The target is a bacterial cytidine deaminase, with this sequence: MEKLTEKEEKELTAAAAKVREKAHAPYSEFQVGAALLCKSGKVFTGCNVENASYGLCICAERGAVMAAVAAGERQFKGIVVITDAQPAASPCGACRQFLVEFNPEMQVVSTNLQGERRSWSAAELLPGYFSFGENDDTEPDDETDPGDKRWGV

The starting design is an 83-residue minibinder: GRRLVRTLVLLQPPDRLEPLMLGKVEVPEDASPEEIKRAAAEKHGVRLSPDARVGPAPADSHFQRAAAESFAHRGFRVVVIEQ

Predicted complex (target, then binder):
Amino acid sequence: MEKLTEKEEKELTAAAAKVREKAHAPYSEFQVGAALLCKSGKVFTGCNVENASYGLCICAERGAVMAAVAAGERQFKGIVVITDAQPAASPCGACRQFLVEFNPEMQVVSTNLQGERRSWSAAELLPGYFSFGENDDTEPDDETDPGDKRWGV
Amino acid sequence: GRRLVRTLVLLQPPDRLEPLMLGKVEVPEDASPEEIKRAAAEKHGVRLSPDARVGPAPADSHFQRAAAESFAHRGFRVVVIEQ
């Protein structure tokens, strides 16, 4: 697992907290901020954007990823997500899939305004990925079995 | 005392195919449909038919499923009021 330095995490937390205040969350009143560190050293932020049609709501994490990709970045080191939830909320499944697409070893940090902290790699948040990578030559010997061999894809 | 939970209320009008987000209420975990309707009407200033039904959030599309899962991971229960 890649690990943010203490300085990097502190800077990302501050950036995530700042962008969280810009969230468009009039319906839930639940504001989320995210700050994504690329291996280049660049930081991209996102906040959640709700819509009257609830299926069109976009999470902060996905917004940060989209901003980074639009700037030409594909190599992610870690992301900090901040909310006011107690306990600190974990990313949803859609966001977990978004992150693992780019780097299953990137660090994911969830925190809240009270300073509570939880951390995983993107792969740890999506356990099926650990078991069966589609492009991994370490796939189980029973690959001919159609059962549970395809997790996370 | 009854434990309050954050509940995101959707409103399904009779003339629309998809529900609209009304907003958050805090109601008991075991709140009746009438308690949910009353809380929604009082907080968000809407008038609800006495016959309006309360049900689970629709998950008819992958977008709706993703949204429902996202709010659940954030600690919300999501319900729909059908008029």
């Amino acid at each position: 697992m890649e690990k943010l330095t203490e300085k990097e995490e502190k800077e990302l937390t501050a950036a995530a907290a700042k962008v969280r205040e810009k969230a468009h969350a009039p319906y839930s009143e639940f504001q989320v901020g995210a700050a994504l560190l690329c291996k280049s050293g660049k930081v991209f932020t996102g906040c959640n954007v709700e819509n009257a049609s609830y299926g069109l709501c976009i999470c902060a994490e996905r917004g940060a990823v989209m901003a980074a990709v639009a700037a030409g970045e594909r190599q992610f080191k870690g992301i900090v997500v901040i909310t006011d939830a107690q306990p600190a909320a974990s990313p949803c499944g859609a966001c977990r899939q978004f992150l693992v697409e780019f780097n299953p070893e990137m660090q994911v940090v969830s925190t809240n305004l009270q300073g509570e902290r939880r951390s995983w790699s993107a792969a740890e948040l999506l356990p099926g990925y650990f078991s069966f990578g589609e492009n991994d030559d370490t796939e189980p010997d029973d690959e001919t079995d159609p059962g549970d061999k395809r997790w996370g894809v | 005392g009854r434990r309050l939970v954050r509940t995101l209320v959707l409103l399904q009008p009779p003339d629309r195919l998809e529900p609209l987000m009304l907003g958050k209420v805090e109601v008991p975990e075991d709140a009746s449909p009438e308690e949910i309707k009353r809380a929604a009407a009082e907080k968000h200033g809407v008038r609800l038919s006495p016959d309006a039904r309360v049900g689970p959030a629709p998950a008819d599309s992958h977008f709706q499923r993703a949204a429902a899962e996202s709010f659940a991971h954030r600690g919300f229960r999501v319900v729909v009021i059908e008029q």

The site is mostly loops, including target Y27 to F30, N51 to S53 and A89 to C92, with Y54, G55, G93, A94 and R96 in helices. The binder meets it with two strands, two helices and nearby loops. All structures and outcomes here are computed predictions, not measurements.

## Lysine 24

Does K24→E improve on the starting design?

Prediction: No, it is a step backward. On the binder's second strand, K24 forms a salt bridge with target E29 and rests against S28 and E29. Glutamate keeps only the backbone hydrogen bond to target Y27, and probably suffers from facing a like charge.

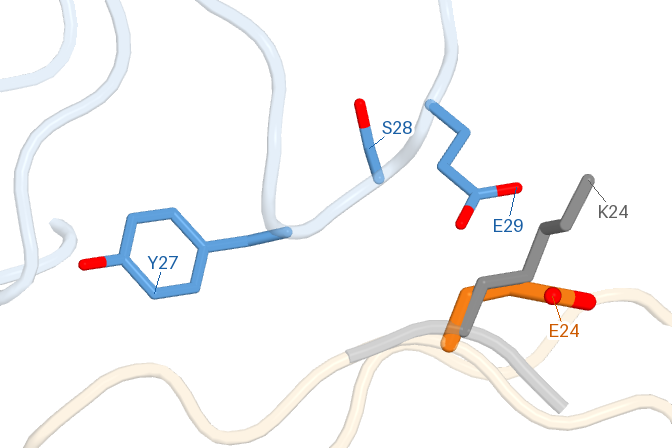
K24→E beside target Y27, S28 and E29, with the old side chain gray, the new one orange and the target blue. Throughout, dashed lines are the polar contacts of just the one model drawn; the text follows the consensus of the predictions, so the two can differ.

## Alanine 59

How does A59→E alter the interaction?

Prediction: It is essentially unaltered. This loop alanine only grazes target Y54, and glutamate finds no lasting partner, so little seems to be at stake.

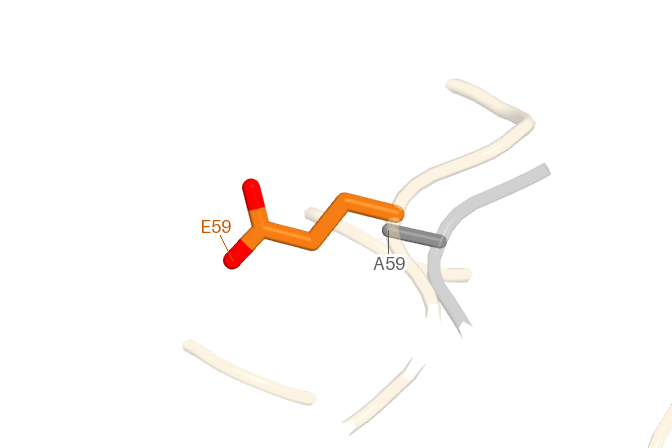
A59→E, with no target residue near enough to draw.

## Leucines 8 and 22

True or false: L8→F with L22→F strengthens binding?

Prediction: False; binding gets much weaker. Strand residue L8 lies against target Y27, which L22 brushes from the second strand. With both phenylalanines, no reliable pose emerges. The rings may fit poorly, but neither can be blamed alone.

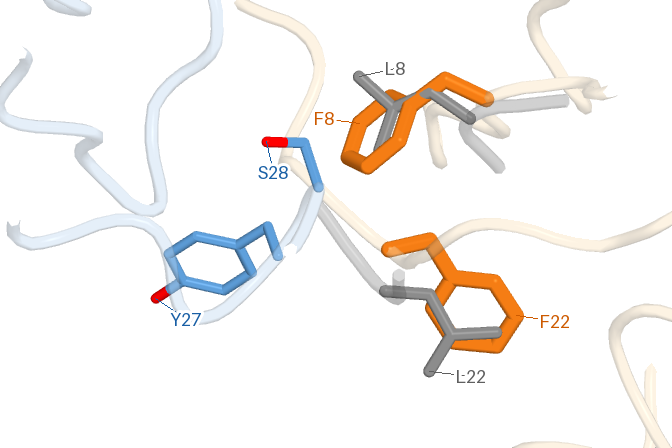
L8→F and L22→F near target Y27 and S28.

## Leucine 22

Is L22→V an improvement?

Prediction: No, it is roughly equal. Valine skims target Y27 just as leucine does, suggesting that a smaller hydrophobic side chain suffices here.

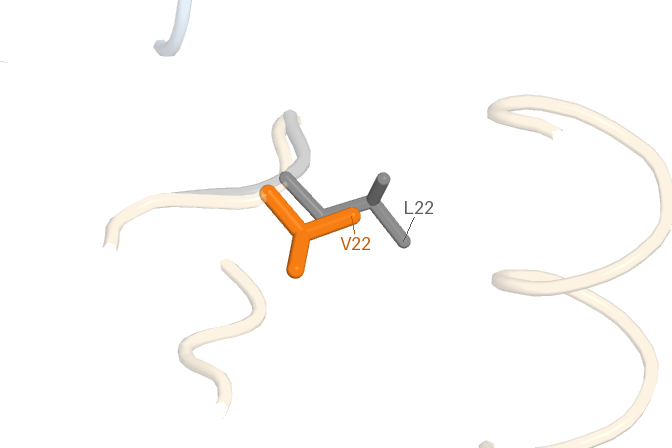
L22→V, with no target residue within drawing range.

## Glutamate 69

What does E69→Y do to the interaction?

Prediction: It diminishes it. From the binder's second helix, E69 lightly touches target C92, G93 and A94. Tyrosine settles against G93, and binder R74 gains contact with target V32. Those gains do not explain the decline; perhaps an acid suits this spot better.

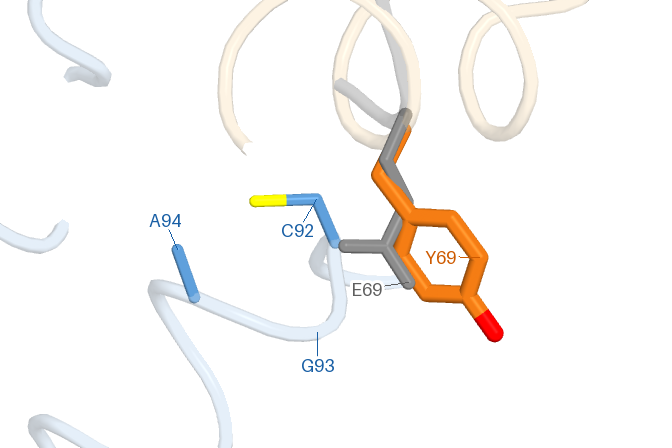
E69→Y beside target C92, G93 and A94.

## Proline 58 and alanine 67

True or false: P58→F with A67→G strengthens binding?

Prediction: False; it weakens sharply. Loop residue P58 and helix residue A67 both nestle against target Y54, and P58 also hydrogen-bonds to it through the backbone. Phenylalanine loses these contacts, glycine offers just a backbone hydrogen bond, and binder L8 leaves target Y27. Poorer packing around Y54 is a plausible cause, with either mutation potentially responsible.

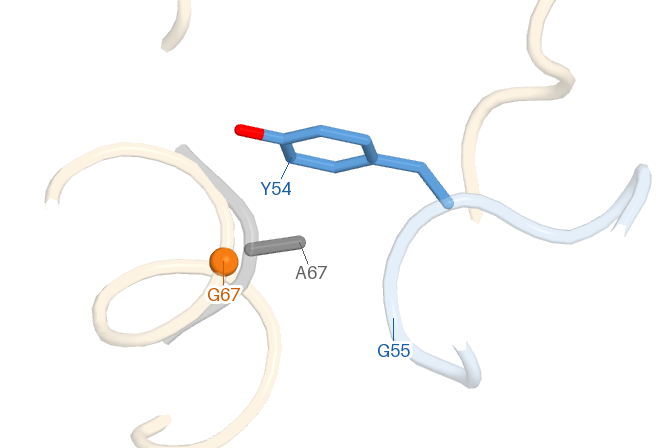
A67→G beside target Y54 and G55.

## Glutamine 64 and glutamate 69

Does Q64→R with E69→T beat the best design so far?

Prediction: No, it falls behind. In the second helix, arginine lies against target Y54 as glutamine did, while threonine only grazes target C92, G93 and V153. The contacts explain little, although the pair does make this helix more positive.

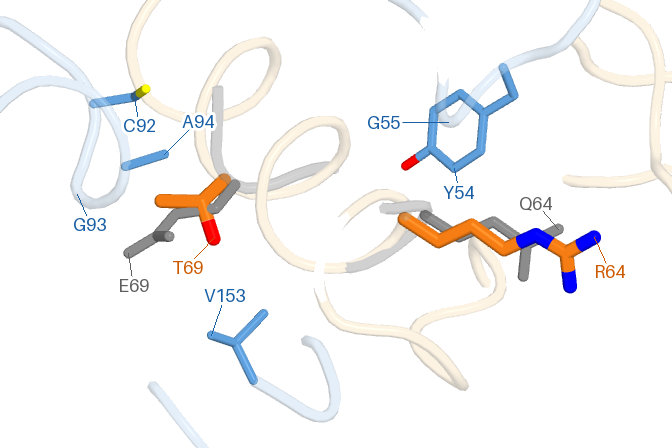
Q64→R and E69→T with target Y54, G55, C92, G93, A94 and V153.

## Leucine 8

How does L8→N change the interaction?

Prediction: It is greatly diminished. Replacing the leucine against target Y27 with a polar amide leaves no dependable pose. Together with the earlier phenylalanine variant, this suggests that both leucine's shape and its hydrophobicity may matter.

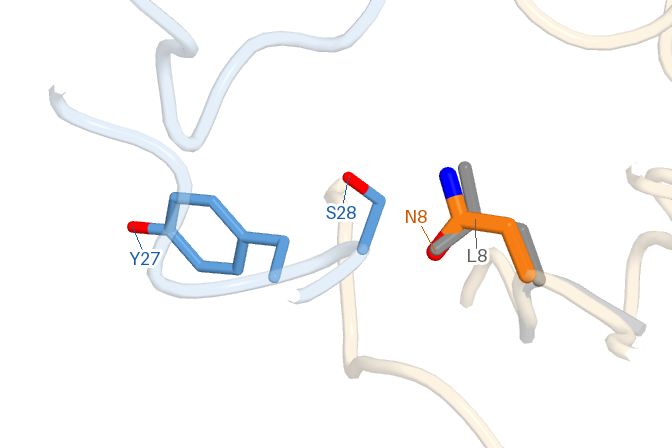
L8→N near target Y27 and S28.

## Alanine 68

True or false: A68→P strengthens binding?

Prediction: False; binding gets weaker. Both residues barely reach target Y54, but binder L8 loses its contact with target Y27. Proline lacks a backbone NH and probably strains the second helix.

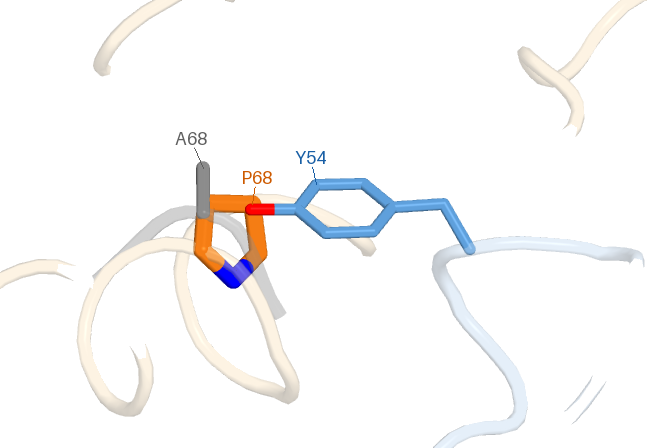
A68→P beside target Y54.

## Leucine 10

Is L10→W an improvement?

Prediction: No, it is a setback. Tryptophan keeps this strand position against target Y54, while binder L20 gains contact with target S53 and binder Q64 hydrogen-bonds to Y54. The contacts leave the loss unexplained, though the ring may be too bulky.

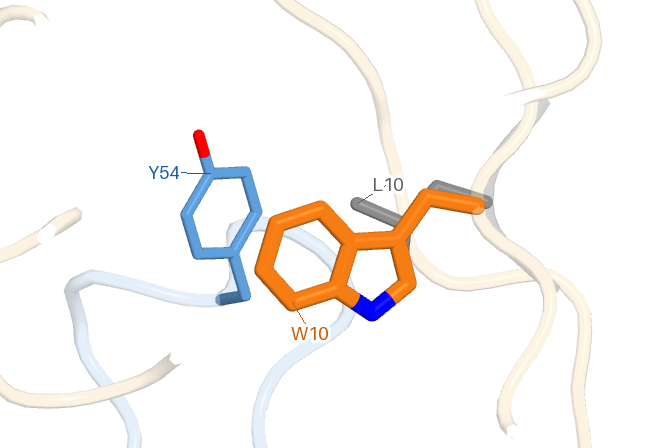
L10→W beside target Y54.

## Phenylalanine 71

What does F71→N do to the interaction?

Prediction: It weakens it. F71 reaches from the second helix to target C57, whereas asparagine merely brushes target Y54. The pose shifts, with binder M21 gaining target E50 and binder H73 losing target C92. The ring seems to help seat the helix.

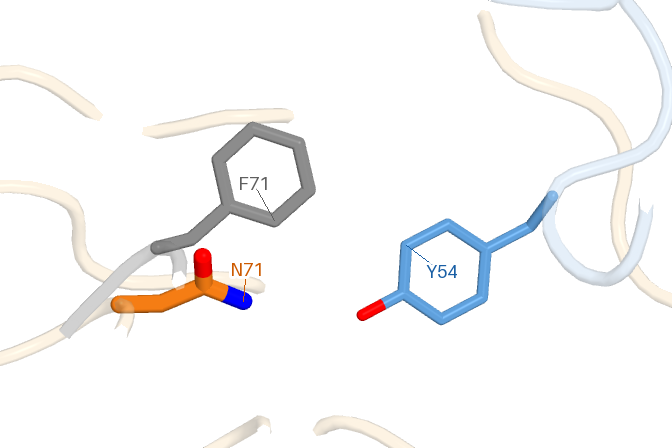
F71→N near target Y54, with the old binder overlaid on the new pose.

## Arginine 6

True or false: R6→L strengthens binding?

Prediction: False; binding gets far weaker. R6, on the first strand, scarcely touches target F30, yet the leucine variant has no convincing pose. So light a contact cannot account for so large an effect.

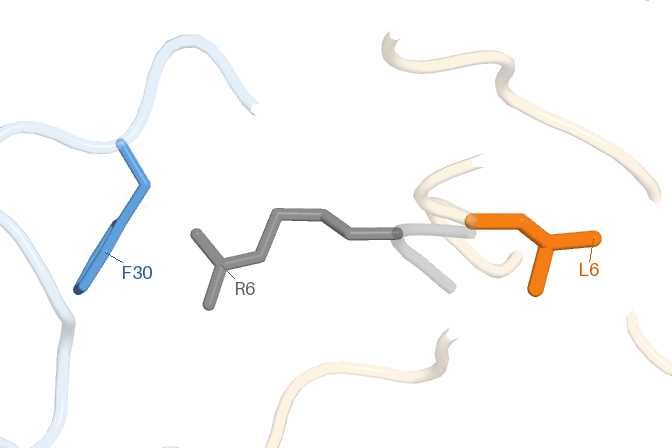
R6→L near target F30, with the variant overlaid on the earlier pose.

## Glutamate 18

Does E18→F improve on the best design so far?

Prediction: No, the two are about level. This loop position trades a hydrogen bond to target S53 for packing against the same residue, apparently an even exchange.

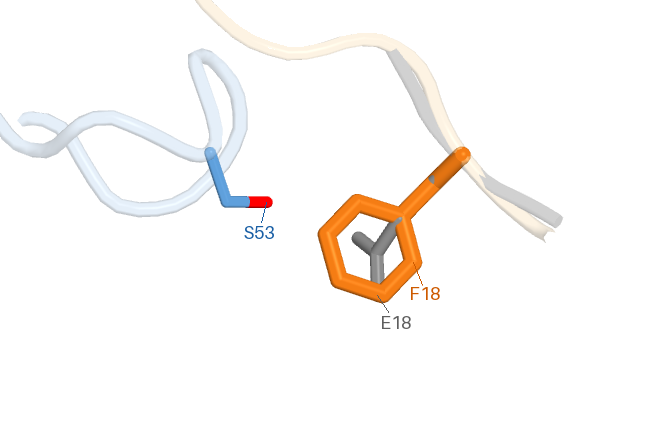
E18→F near target S53, with the old binder overlaid on the new pose.

## Leucine 10 and phenylalanine 76

How does L10→A with F76→Y alter the interaction?

Prediction: It is diminished. Alanine no longer reaches target Y54, and binder M21 loses target C57. In the loop, tyrosine keeps phenylalanine's contacts with target S28 and F30, adding a hydrogen bond to the S28 backbone. Lost hydrophobic packing may outweigh that bond, but the mutations are not tested separately.

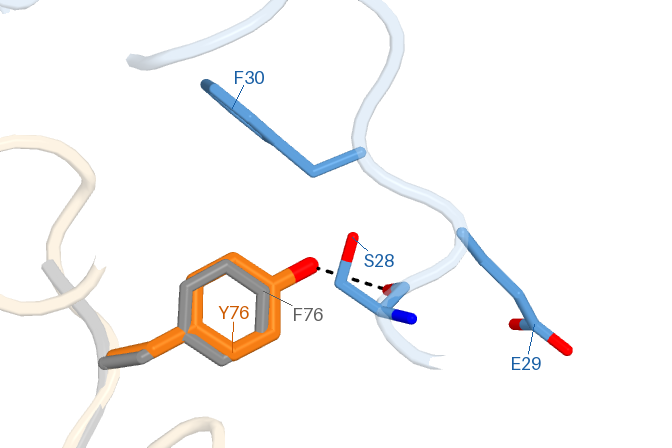
F76→Y beside target S28, E29 and F30.

## Phenylalanine 71 again

True or false: F71→M strengthens binding?

Prediction: False; it weakens. Methionine gives up target C57 and only skims target S28. Since asparagine also loses ground, this position probably needs the ring's shape as well as hydrophobicity.

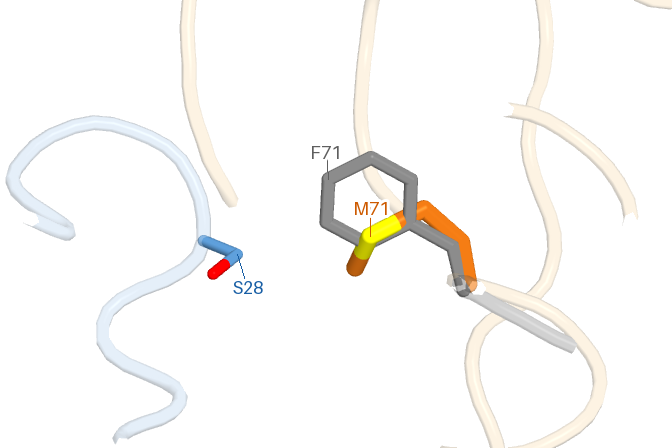
F71→M near target S28, with the old binder overlaid on the new pose.

## Arginine 74

Is R74→K an improvement?

Prediction: Yes, and it becomes the best design so far. Lysine keeps this helix position against target F30 but drops arginine's salt bridge with target E61. Binder H73 gains contact with target P91, so the slimmer side chain may let the helix settle more snugly.

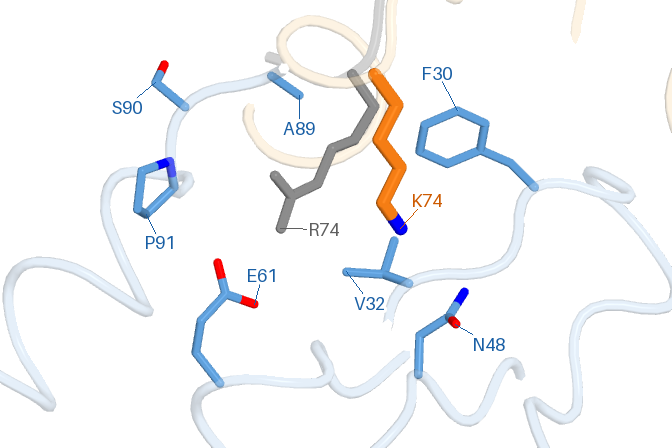
R74→K among target F30, V32, N48, E61, A89, S90 and P91.

## Glutamine 12 and alanine 68

What does Q12→Y with A68→L do to the interaction?

Prediction: It enhances it, and both mutations are carried forward. Loop position 12 has no lasting target contact either way. In the best design so far, A68 makes a backbone hydrogen bond to target Y54; leucine packs against that tyrosine instead.

Binder L20 gains target A52 and S53, and binder P58 gains a backbone hydrogen bond to Y54, while binder A57, F71 and V78 lose touch with it. Leucine on an aromatic ring is a plausible benefit, but the credit belongs to the pair.

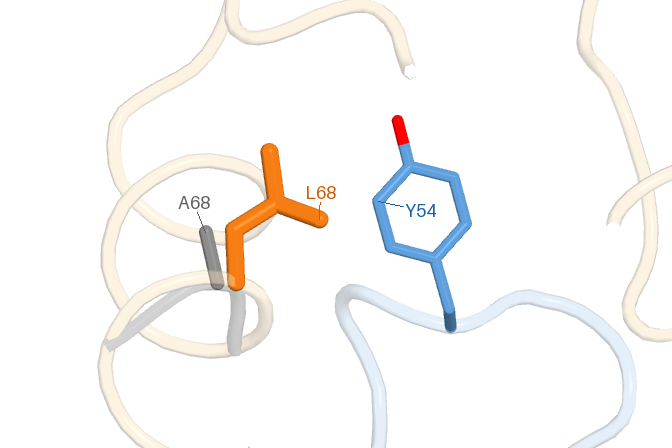
A68→L beside target Y54.

## Histidine 73 and lysine 74

True or false: H73→P with K74→P strengthens binding?

Prediction: False; binding drops steeply. H73 gives up a hydrogen bond to target S90 and packing on C92. Both prolines meet target F30, and P74 also reaches target A89. The pose shifts, pulling binder L8 from target Y27 to Y54 and binder L20 off target A52 and S53. Consecutive prolines likely distort the helix end.

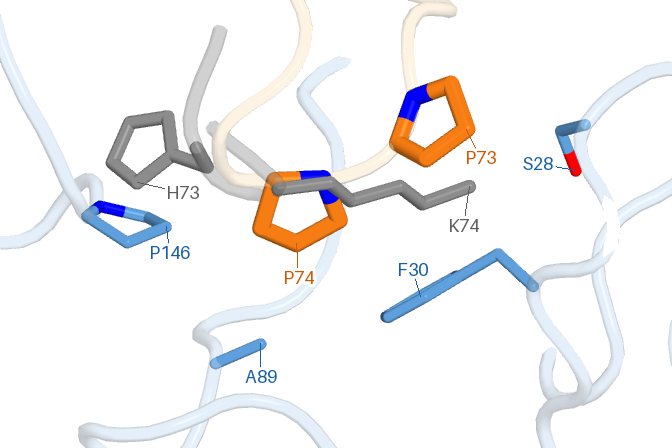
H73→P and K74→P near target S28, F30, A89 and P146, with the old binder overlaid on the new pose.

## Glutamate 69 again

Does E69→D beat the best design so far?

Prediction: Yes, it is an improvement and is kept. By now E69 lies against target C92 and hydrogen-bonds to the G93 backbone. Aspartate retains the bond without the packing. Given the tyrosine and threonine variants, a short acid may fit best, although no added contact explains the gain.

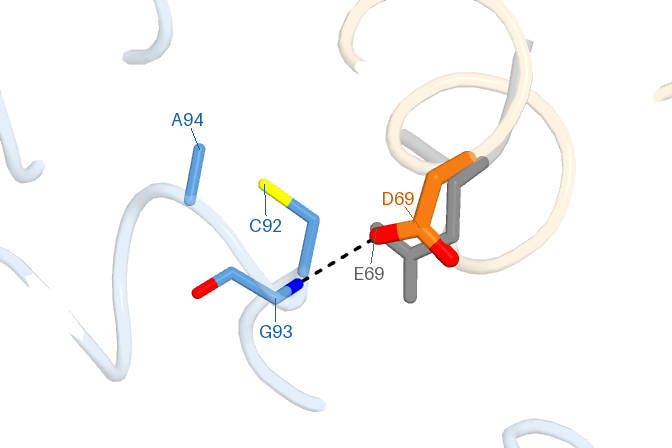
E69→D beside target C92, G93 and A94.

## The resulting design

The best design overall carries Q12→Y, A68→L, E69→D and R74→K. It has a confidently modelled interface and is predicted to bind far better than the start: GRRLVRTLVLLYPPDRLEPLMLGKVEVPEDASPEEIKRAAAEKHGVRLSPDARVGPAPADSHFQRAALDSFAHKGFRVVVIEQ

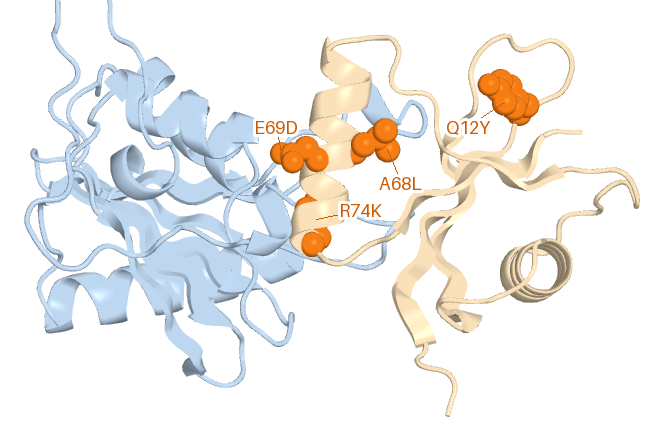
The final complex, with the target pale blue, the binder pale orange and the changed side chains as orange spheres.

## What does this target want?

The predictions favor close, largely hydrophobic packing on target Y27 and Y54. Binder L8 covers Y27, while L10, Q64, A67 and L68 gather around Y54, with P58 supplying a backbone hydrogen bond. Binder M21, never varied, spans both tyrosines.

They also favor an aromatic ring at binder position 71 against target C57, a positive charge at 24 opposite target E29, and aspartate at 69 facing the G93 backbone. Lysine is preferred to arginine at 74, beside target F30, and neighboring H73 meets target P91, C92 and R96. Binder R6 is worth keeping despite its modest contact, whereas positions 18, 22 and 59 tolerate the changes tried.

The predictions argue against prolines in the second helix, an acid at 24, asparagine at 8, and tryptophan at 10. Extra contacts alone are no promise of better predicted binding.